Substitutions in an antibody Fv designed against RecX

The target was the regulatory protein RecX from Oscillospiraceae, possibly a single domain of it.

Target (residues unprefixed): MNIKSVSLYKGRAYCVETDDGSKYYLHRDIISDFGICSGMEISEKKFAEVMEASYKRRAYERALYLLDYKDYSYVGMLEKLSETYPESISRETADRLAKNGLLNDRRYAENLAERYCKVKKYGIYRAKQELIRKGIPSEIADEVLEEYADDVYENIKDIISRKYSDILLENPDRKNRTKVMNALVRLGYGYDDIRKATDEFVAENCEEDY

Starting Fv (heavy chain H: and light chain L:, each numbered sequentially): VH: QVQLVQSGAEVKKPGASVKVSCKASGYSITEYGISWVRQAPGQGLEWMGVISPYDFIKYAQKLQGRVTMTTDTSTSTAYMELRSLRSDDTAVYYCARRERRKYDVWGQGTTVTVSS VL: DIQMTQSPSSLSASVGDRVTITCRASEDIDEELSWYQQKPGKAPKLLIYAADRLETGVPSRFSGSGSGTDFTLTISSLQPEDFATYYCQQENDGATFGQGTKLEIK

Folding the sequences together gives this model.
């Protein structure tokens, strides 16, 4: 096939027109790397290589755009890129980003673990499930959550005192204790810790009989 | 300190094109993405697209093929061109800067009126 | 494109009331959601970003919550200056808006 013309389109993009009137929009660096010029004859196989390189560049540009908005796990980026690009190109792009440090599952998991445990006050079980849903391997999730294990009991006490103190002070019956249990189990706290903290709150803050 | 100042109001006929400018000051336009958002009279906000500092552009699916977004780094100005105008393109057009996870600075808006 | 659906489309309330506005995304957007306030003739003003982070200078009566697909803006005690139109906006990919919620004085 023959390249009829190569002309500046917009910014760093060039319009490459072939003899059949087809138009292709390629980055300046692709034009330079492959030596694309007007009047050039190029095999269909070589032009397919040009187009593959163009797709790889576009996948990388999209990845940088996405990373400017938020961080990603490796799997999360791979899945996102695969919505638009072939899986092989998406994987190569994610591998390149991981090599360059722009994707780092440990960093990603550490930042999320802090938010889940410190800000959202999730228990370890739920925090781990959230990390796994984000594409973090179980081993990394366990490692980054390890430092929050010591905070679990104090978090339960804080939640009870801030959100459930009124109903327990009014009436610490089985129904209200079950409401506290169900709410905190849903946040990912352990049954025994919740029961112990609830019993402690009631003992410390309710008047004794007699 | 950081500002986005847009070009003035425009009146256009159906079938014409409009190109709205958005001049950035107080920062480097190459560091942040710019979105364009429009609002028809009495209607909600409609996202039109974003141009990123990484040569990535995404247009709203509804406008794909009619809109072009560009930047000129030498003048620190972003542009939005909308072609084949229709009466339902009558709106106020805003540019907004993307500062990680939020659009923190908005232009003052540009009224574009499409009438025969 | 990610579709955003707000509820309700309009709401009447009195000064001092607690107001809740919801927003639903067509796909999981993590916490990448912002809330805006807009008064007639003005550009939108950012209130909340990243689902629950209050923008500088925004009163603490405004709060956001949610993750994934379901999000809520809450105004704990309405003030006269809070009567406006409110928009959610996803920032996961692109920047699509909900259709808006007009908050009117009762």
């Amino acid at each position: 096939m023959n390249i009829k013309s190569v002309s500046l389109y917009k910014g760093r993009a060039y319009c490459v027109e072939t003899d059949d009137g087809s138009k292709y929009y390629l980055h300046r660096d692709i034009i330079s790397d492959f030596g694309i010029c007007s009047g050039m004859e190029i095999s269909e196989k070589k032009f397919a290589e040009v187009m593959e390189a163009s797709y790889k560049r576009r996948a990388y540009e999209r990845a940088l755009y996405l990373l400017d908005y938020k961080d990603y796990s490796y799997v999360g980026m791979l899945e996102k890129l695969s919505e638009t690009y072939p899986e092989s190109i998406s994987r190569e792009t994610a591998d390149r980003l991981a090599k360059n440090g722009l994707l780092n599952d440990r960093r990603y998991a550490e930042n999320l673990a802090e938010r889940y445990c410190k800000v959202k006050k999730y228990g370890i079980y739920r925090a781990k499930q959230e990390l796994i849903r984000k594409g973090i391997p179980s081993e990394i999730a366990d490692e980054v959550l390890e430092e929050y294990a010591d905070d679990v009991y104090e978090n339960i006490k804080d939640i009870i005192s801030r959100k459930y103190s009124d109903i327990l002070l009014e009436n610490p019956d089985r129904k209200n204790r079950t409401k506290v249990m169900n709410a905190l189990v849903r946040l990912g706290y352990g049954y025994d810790d919740i029961r112990k903290a609830t019993d402690e709150f009631v003992a410390e803050n309710c008047e004794e009989d007699y | 300190q950081v500002q986005l100042v847009q070009s003035g109001a425009e009146v256009k006929k159906p079938g014409a094109s409009v190109k709205v400018s958005c001049k950035a000051s107080g920062y480097s336009i190459t560091e942040y993405g710019i979105s364009w958002v429009r609002q028809a009279p009495g209607q909600g906000l409609e996202w039109m697209g974003v141009i990123s500092p990484y040569d990535f552009i995404k247009y709203a699916q509804k406008l794909q093929g009619r809109v072009t977004m560009t930047t000129d780094t030498s003048t620190s100005t972003a542009y939005m061109e909308l072609r084949s105008l229709r009466s339902d393109d009558t709106a106020v057009y805003y540019c907004a800067r993307r500062e990680r996870r939020k659009y923190d600075v908005w232009g003052q808006g540009t009224t574009v009126t499409v009438s025969s | 494109d990610i579709q955003m659906t707000q509820s309700p489309s309009s709401l009447s309330a009195s000064v001092g009331d607690r107001v809740t506005i919801t927003c639903r995304a067509s796909e999981d957007i993590d916490e990448e959601l912002s809330w805006y306030q807009q008064k007639p003739g003005k550009a939108p003003k950012l209130l909340i970003y990243a689902a629950d982070r209050l923008e500088t200078g925004v009163p603490s009566r405004f709060s956001g919550s949610g993750s994934g697909t379901d999000f809520t803006l809450t105004i704990s005690s309405l003030q006269p200056e809070d009567f406006a139109t409110y928009y959610c906006q996803q920032e996961n990919d692109g920047a699509t808006f909900g259709q808006g919620t007009k908050l009117e004085i009762k």

All structures and binding effects were computed, and none was measured.

Design 1. H:Ser52 to Phe, L:Glu31 to Gln and L:Asn92 to Ser together sharply decreased predicted affinity, leaving no reliable pose. H:Ser52 in CDR-H2 had packed against Tyr65, L:Asn92 had hydrogen-bonded to Lys70, and L:Glu31 had grazed Lys120. Crowding at Tyr65 was plausible, but the substitutions were not separated.

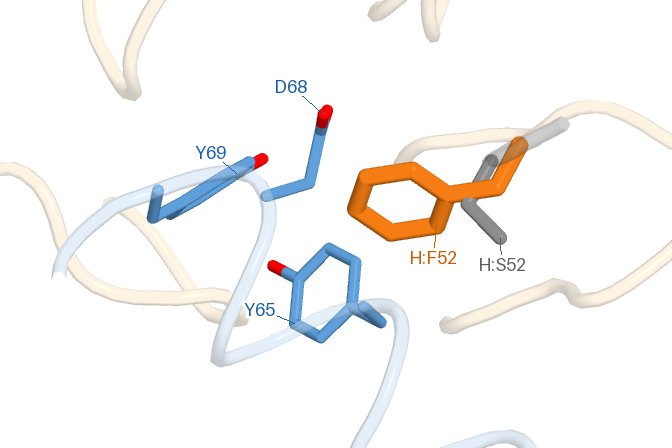
H:Ser52 to Phe, overlaid on the earlier pose near Tyr65, Asp68 and Tyr69, with the old side chain gray, the new one orange and target residues blue. Each close-up shows one of several predicted models, with close polar atoms joined by dashes; the text follows the consensus of the predictions, so the two can differ.

Design 2. Combining H:Val50 to Ala, H:Asp55 to Tyr and L:Arg53 to Met gave a far poorer predicted binder that could not be placed with confidence. H:Val50 had packed on Tyr65, while H:Asp55 had formed a salt bridge with Arg12 and a hydrogen bond with His27. Losing these may have outweighed any relief of repulsion between H:Asp55 and Glu61, or L:Arg53 and Arg115.

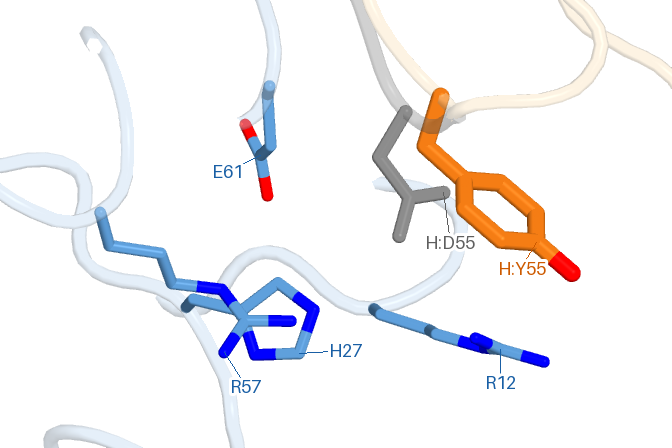
H:Asp55 to Tyr, overlaid on the earlier pose near Arg12, His27, Arg57 and Glu61.

Design 3. L:Glu32 to Leu, in CDR-L1, had a negative predicted effect. Both side chains packed against Lys70, and H:Arg98 gained a salt bridge with Asp68, so the contacts did not explain the decrease. An acid may simply have suited the neighboring lysine better.

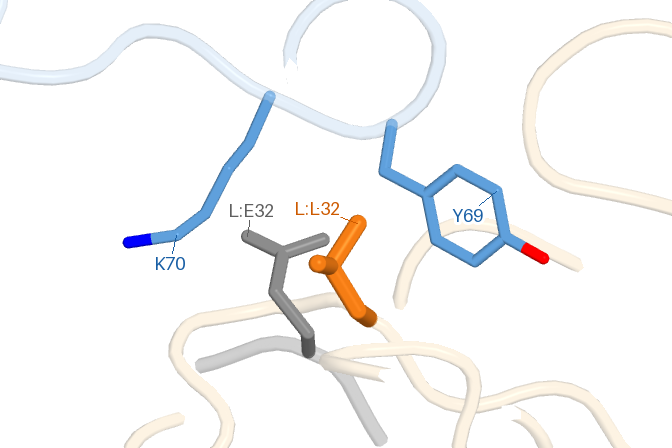
L:Glu32 to Leu, with Tyr69 and Lys70.

Design 4. With H:Tyr54 to Ser, predicted affinity increased, and this became the best design so far. The CDR-H2 tyrosine had rested on Leu64 and Asp68. Serine kept the Leu64 contact, packed on Glu61 and hydrogen-bonded to its backbone, suggesting that a small polar group could sit closer to this helix. In CDR-H3, H:Arg98 gained a hydrogen bond to the Tyr65 backbone, and H:Arg100 gained packing on Tyr69 and a salt bridge with Asp71. L:Asp93 lost its salt bridge with Lys80, and L:Gly94 its hydrogen bond to Tyr65.

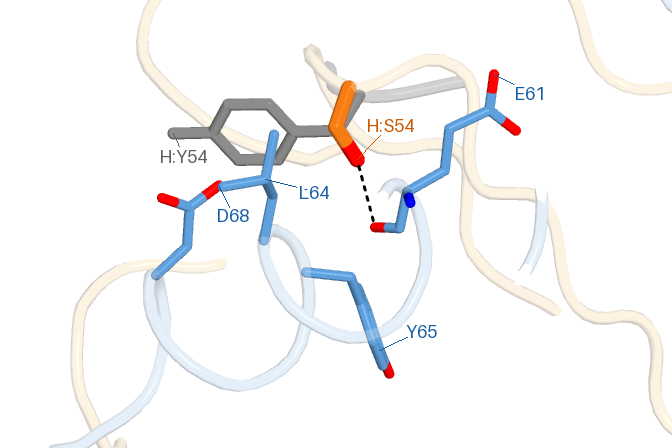
H:Tyr54 to Ser, with Glu61, Leu64, Tyr65 and Asp68.

Design 5. L:Asp30 to Glu, L:Glu32 to Arg and L:Asp93 to Tyr greatly decreased predicted affinity relative to design 4, and no dependable pose emerged. L:Asp30 had paired with Arg133 and Lys134, L:Glu32 had contacted Tyr69 and Lys70, and L:Asp93 had paired with Arg62. Removing two acids and adding an arginine probably clashed with this basic surface, although individual effects were unresolved.

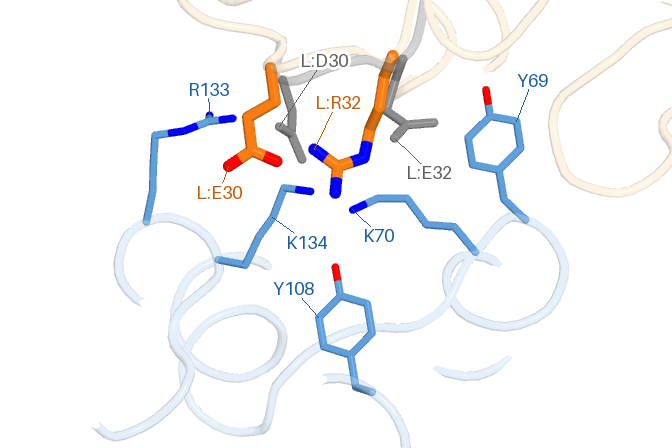
L:Glu32 to Arg and L:Asp30 to Glu, overlaid on the earlier pose near Tyr69, Lys70, Tyr108, Arg133 and Lys134.

Design 6. For H:Tyr59 to Ala, H:Arg100 to Asn and L:Asp28 to Asn, the predicted effect was negative. H:Tyr59 had hydrogen-bonded to Lys10. H:Arg100 had bonded to the Leu67 backbone, packed on Tyr69 and Lys70, and paired with Asp71. Neither shorter replacement kept a stable contact, and L:28 had none before or after. New hydrogen bonds from H:Arg98 and H:Tyr103 apparently did not compensate.

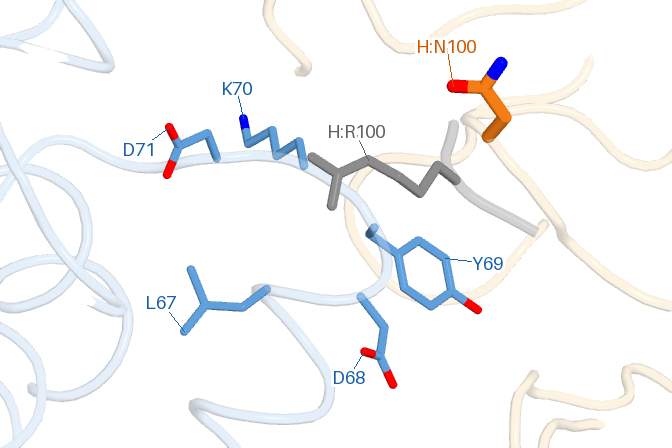
H:Arg100 to Asn, with Leu67, Asp68, Tyr69, Lys70 and Asp71.

Design 7. H:Ser54 to Ile produced a much poorer predicted binder, with an uncertain pose. Isoleucine could not supply the side-chain hydrogen bond to the Glu61 backbone. Because the larger tyrosine had been accommodated, branching near the backbone or lost polarity seemed likelier causes than size alone.

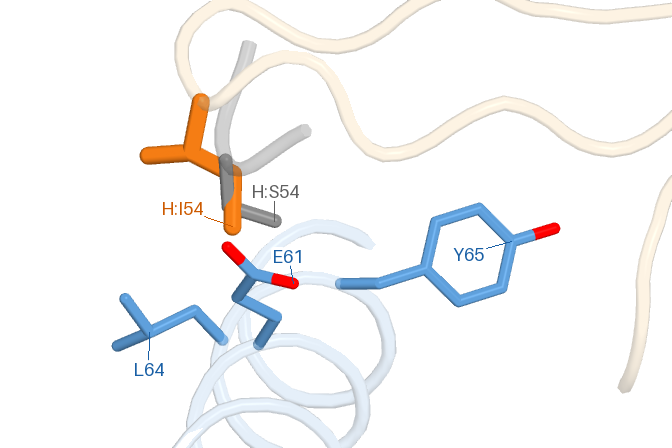
H:Ser54 to Ile, with Glu61, Leu64 and Tyr65.

Design 8. L:Asp30 to Glu, L:Glu32 to Asp and L:Glu55 to Gln increased predicted affinity over design 4, and all were carried forward in the new best design so far. L:Glu30 kept the salt bridge with Lys134 and exchanged Arg133 for Lys70. L:Asp32 lost a hydrogen bond to Tyr69 but still packed on Tyr69 and Lys70, and added a salt bridge with the latter. L:55 made no lasting contact in either form, and L:Asn92 gained a hydrogen bond to Lys80. Two acids converging on Lys70 offered a likely explanation, though no substitution was tested alone.

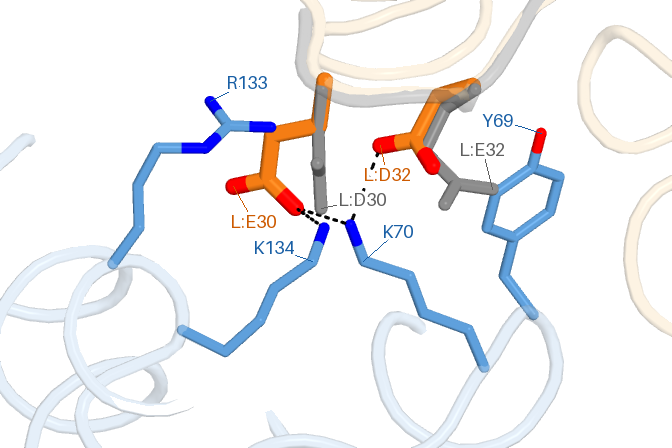
L:Glu32 to Asp and L:Asp30 to Glu, with Tyr69, Lys70, Arg133 and Lys134.

Design 9. H:Ser52 to Trp caused a large decrease in predicted affinity from design 8, and the complex could not be modelled reliably. Serine had already touched Tyr65, so there was probably little room for an indole ring, consistent with design 1.

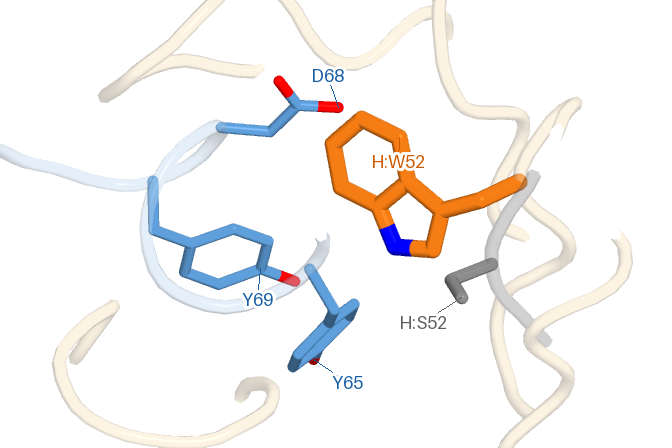
H:Ser52 to Trp, with Tyr65, Asp68 and Tyr69.

Design 10. The predicted effect of H:Ser52 to Tyr, H:Asp55 to Tyr and L:Arg53 to Tyr was strongly negative. H:Tyr52 still packed on Tyr65 and gained a hydrogen bond to Asp68, while L:Tyr53 kept the packing on Arg115 without the like charge. However, H:Tyr55 gave up Arg12 and His27 for glancing contacts, H:Val50 left Tyr65, and H:Ser54 lost its Glu61 bond and Leu64 contact. The added bulk appeared to displace CDR-H2.

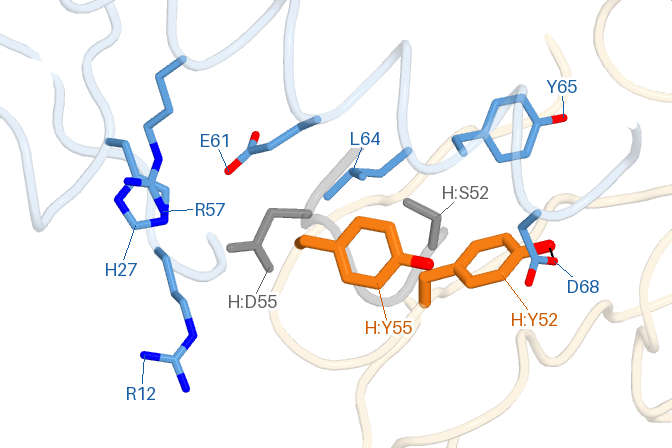
H:Asp55 to Tyr and H:Ser52 to Tyr, with Arg12, His27, Arg57, Glu61, Leu64, Tyr65 and Asp68.

Design 11. After H:Phe56 to Ser, predicted affinity decreased steeply and no credible pose remained. The phenyl ring had lain across Glu61, Arg62 and Tyr65, a stretch of helix that a small polar side chain presumably could not cover.

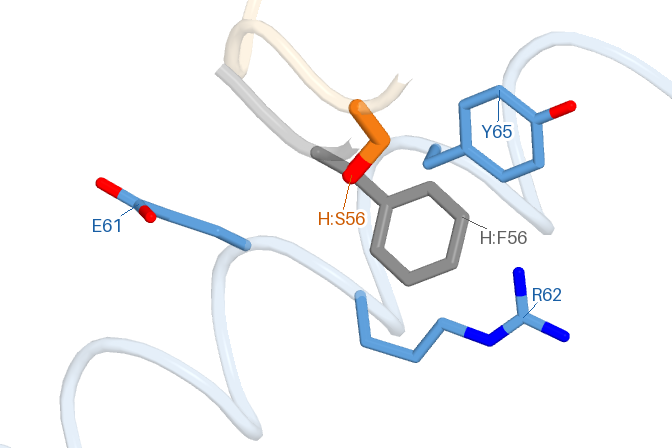
H:Phe56 to Ser, with Glu61, Arg62 and Tyr65.

Design 12. H:Ser54 to Asn left predicted affinity essentially unchanged, and serine was retained. Asparagine preserved the hydrogen bond to the Glu61 backbone and the packing on Leu64, though packing on Glu61 lapsed, as did that of framework H:Thr68 on Lys10. A compact hydrogen-bond donor thus seemed sufficient here.

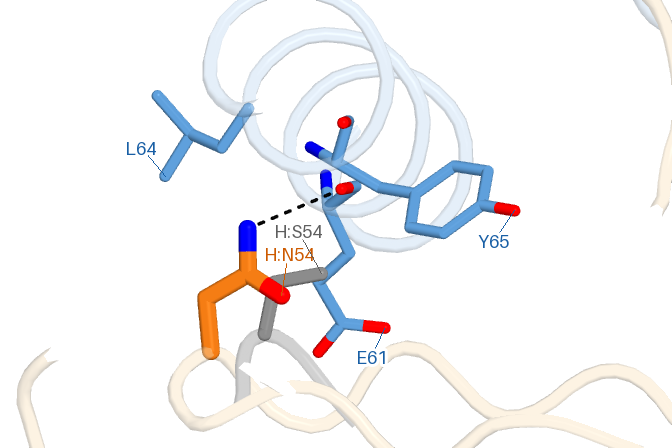
H:Ser54 to Asn, with Glu61, Leu64 and Tyr65.

Design 13. L:Asp32 to Phe made a far poorer predicted binder, whose placement was unresolved. Aspartate had packed on Tyr69 and Lys70 and paired with the lysine. Phenylalanine removed that charge and added bulk, and the result agreed with the preference for an acid inferred from design 3.

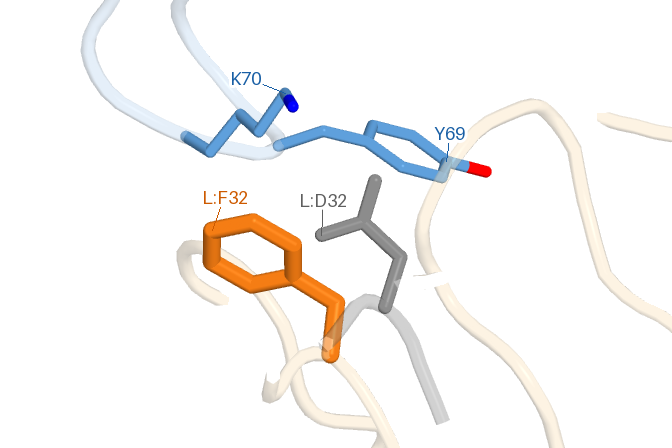
L:Asp32 to Phe, with Tyr69 and Lys70.

Design 14. H:Arg98 to Trp decreased predicted affinity. Tryptophan kept the packing on Tyr65 and Tyr69 and also reached Asp68, but the hydrogen bond to the Tyr65 backbone was lost. Extra packing apparently could not replace that polar contact.

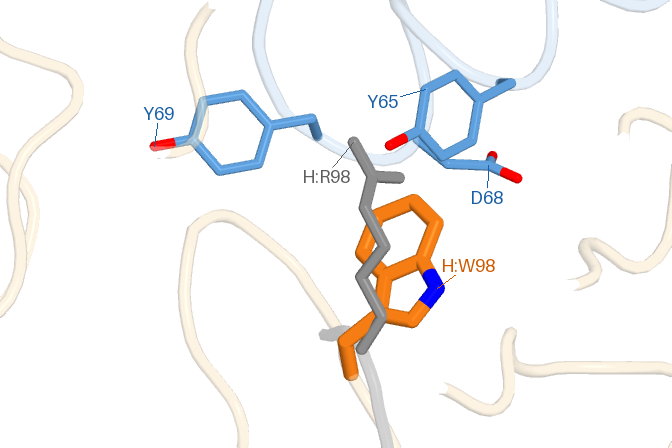
H:Arg98 to Trp, with Tyr65, Asp68 and Tyr69.

Design 15. H:Phe56 to Ala, L:Asp28 to His and L:Glu91 to Tyr had a strongly negative predicted effect, with no well-defined pose. L:Asp28 had paired with Arg133 in design 8, and L:Glu91 had packed on Tyr69. Given design 11, removing the H:Phe56 ring from the helix may have been enough, leaving the light-chain effects unknown.

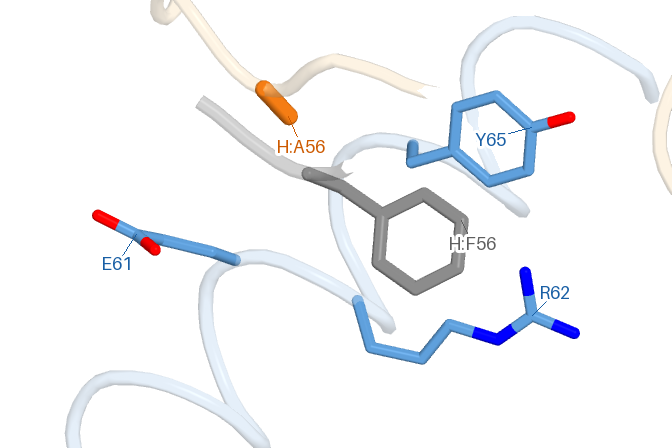
H:Phe56 to Ala, with Glu61, Arg62 and Tyr65.

Design 8 was the best overall. It carried H:Tyr54 to Ser, L:Asp30 to Glu, L:Glu32 to Asp and L:Glu55 to Gln, and was a far better predicted binder than the starting Fv, with a confidently modelled interface.

Final Fv: VH: QVQLVQSGAEVKKPGASVKVSCKASGYSITEYGISWVRQAPGQGLEWMGVISPSDFIKYAQKLQGRVTMTTDTSTSTAYMELRSLRSDDTAVYYCARRERRKYDVWGQGTTVTVSS VL: DIQMTQSPSSLSASVGDRVTITCRASEDIEEDLSWYQQKPGKAPKLLIYAADRLQTGVPSRFSGSGSGTDFTLTISSLQPEDFATYYCQQENDGATFGQGTKLEIK

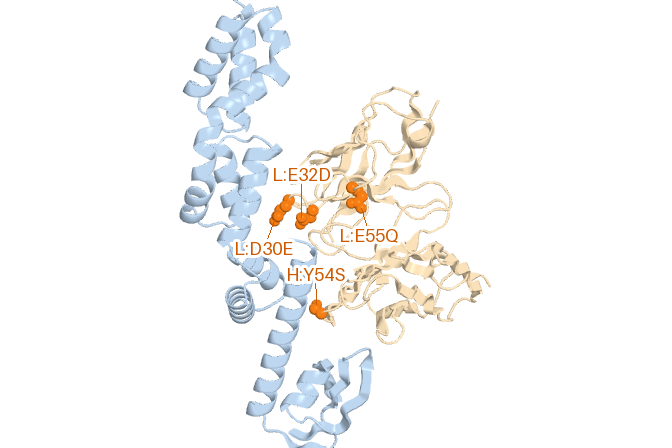
The final complex, with the target pale blue, the binder pale orange and side chains that differ from the start as orange spheres.

Along the target helix from Glu61 to Tyr69, the predictions favored the aromatic ring of H:Phe56, small side chains at H:52, and a compact hydrogen-bond donor, Ser or Asn, at H:54. They preferred arginine to tryptophan at H:98, where it bonded to the Tyr65 backbone. H:Val50 on Tyr65, H:Asp55 near Arg12 and His27, and H:Arg100 paired with Asp71 also appeared worth keeping, although they were changed only in combinations.

At the basic patch of Lys70, Arg133 and Lys134, the predictions favored an acidic CDR-L1, with L:Glu30 and L:Asp32 sharing Lys70 and with L:Asp28 and L:Glu31 reaching Arg133. They disfavored aromatic bulk at H:52, isoleucine at H:54, small residues at H:56, and hydrophobic or probably basic residues at L:32.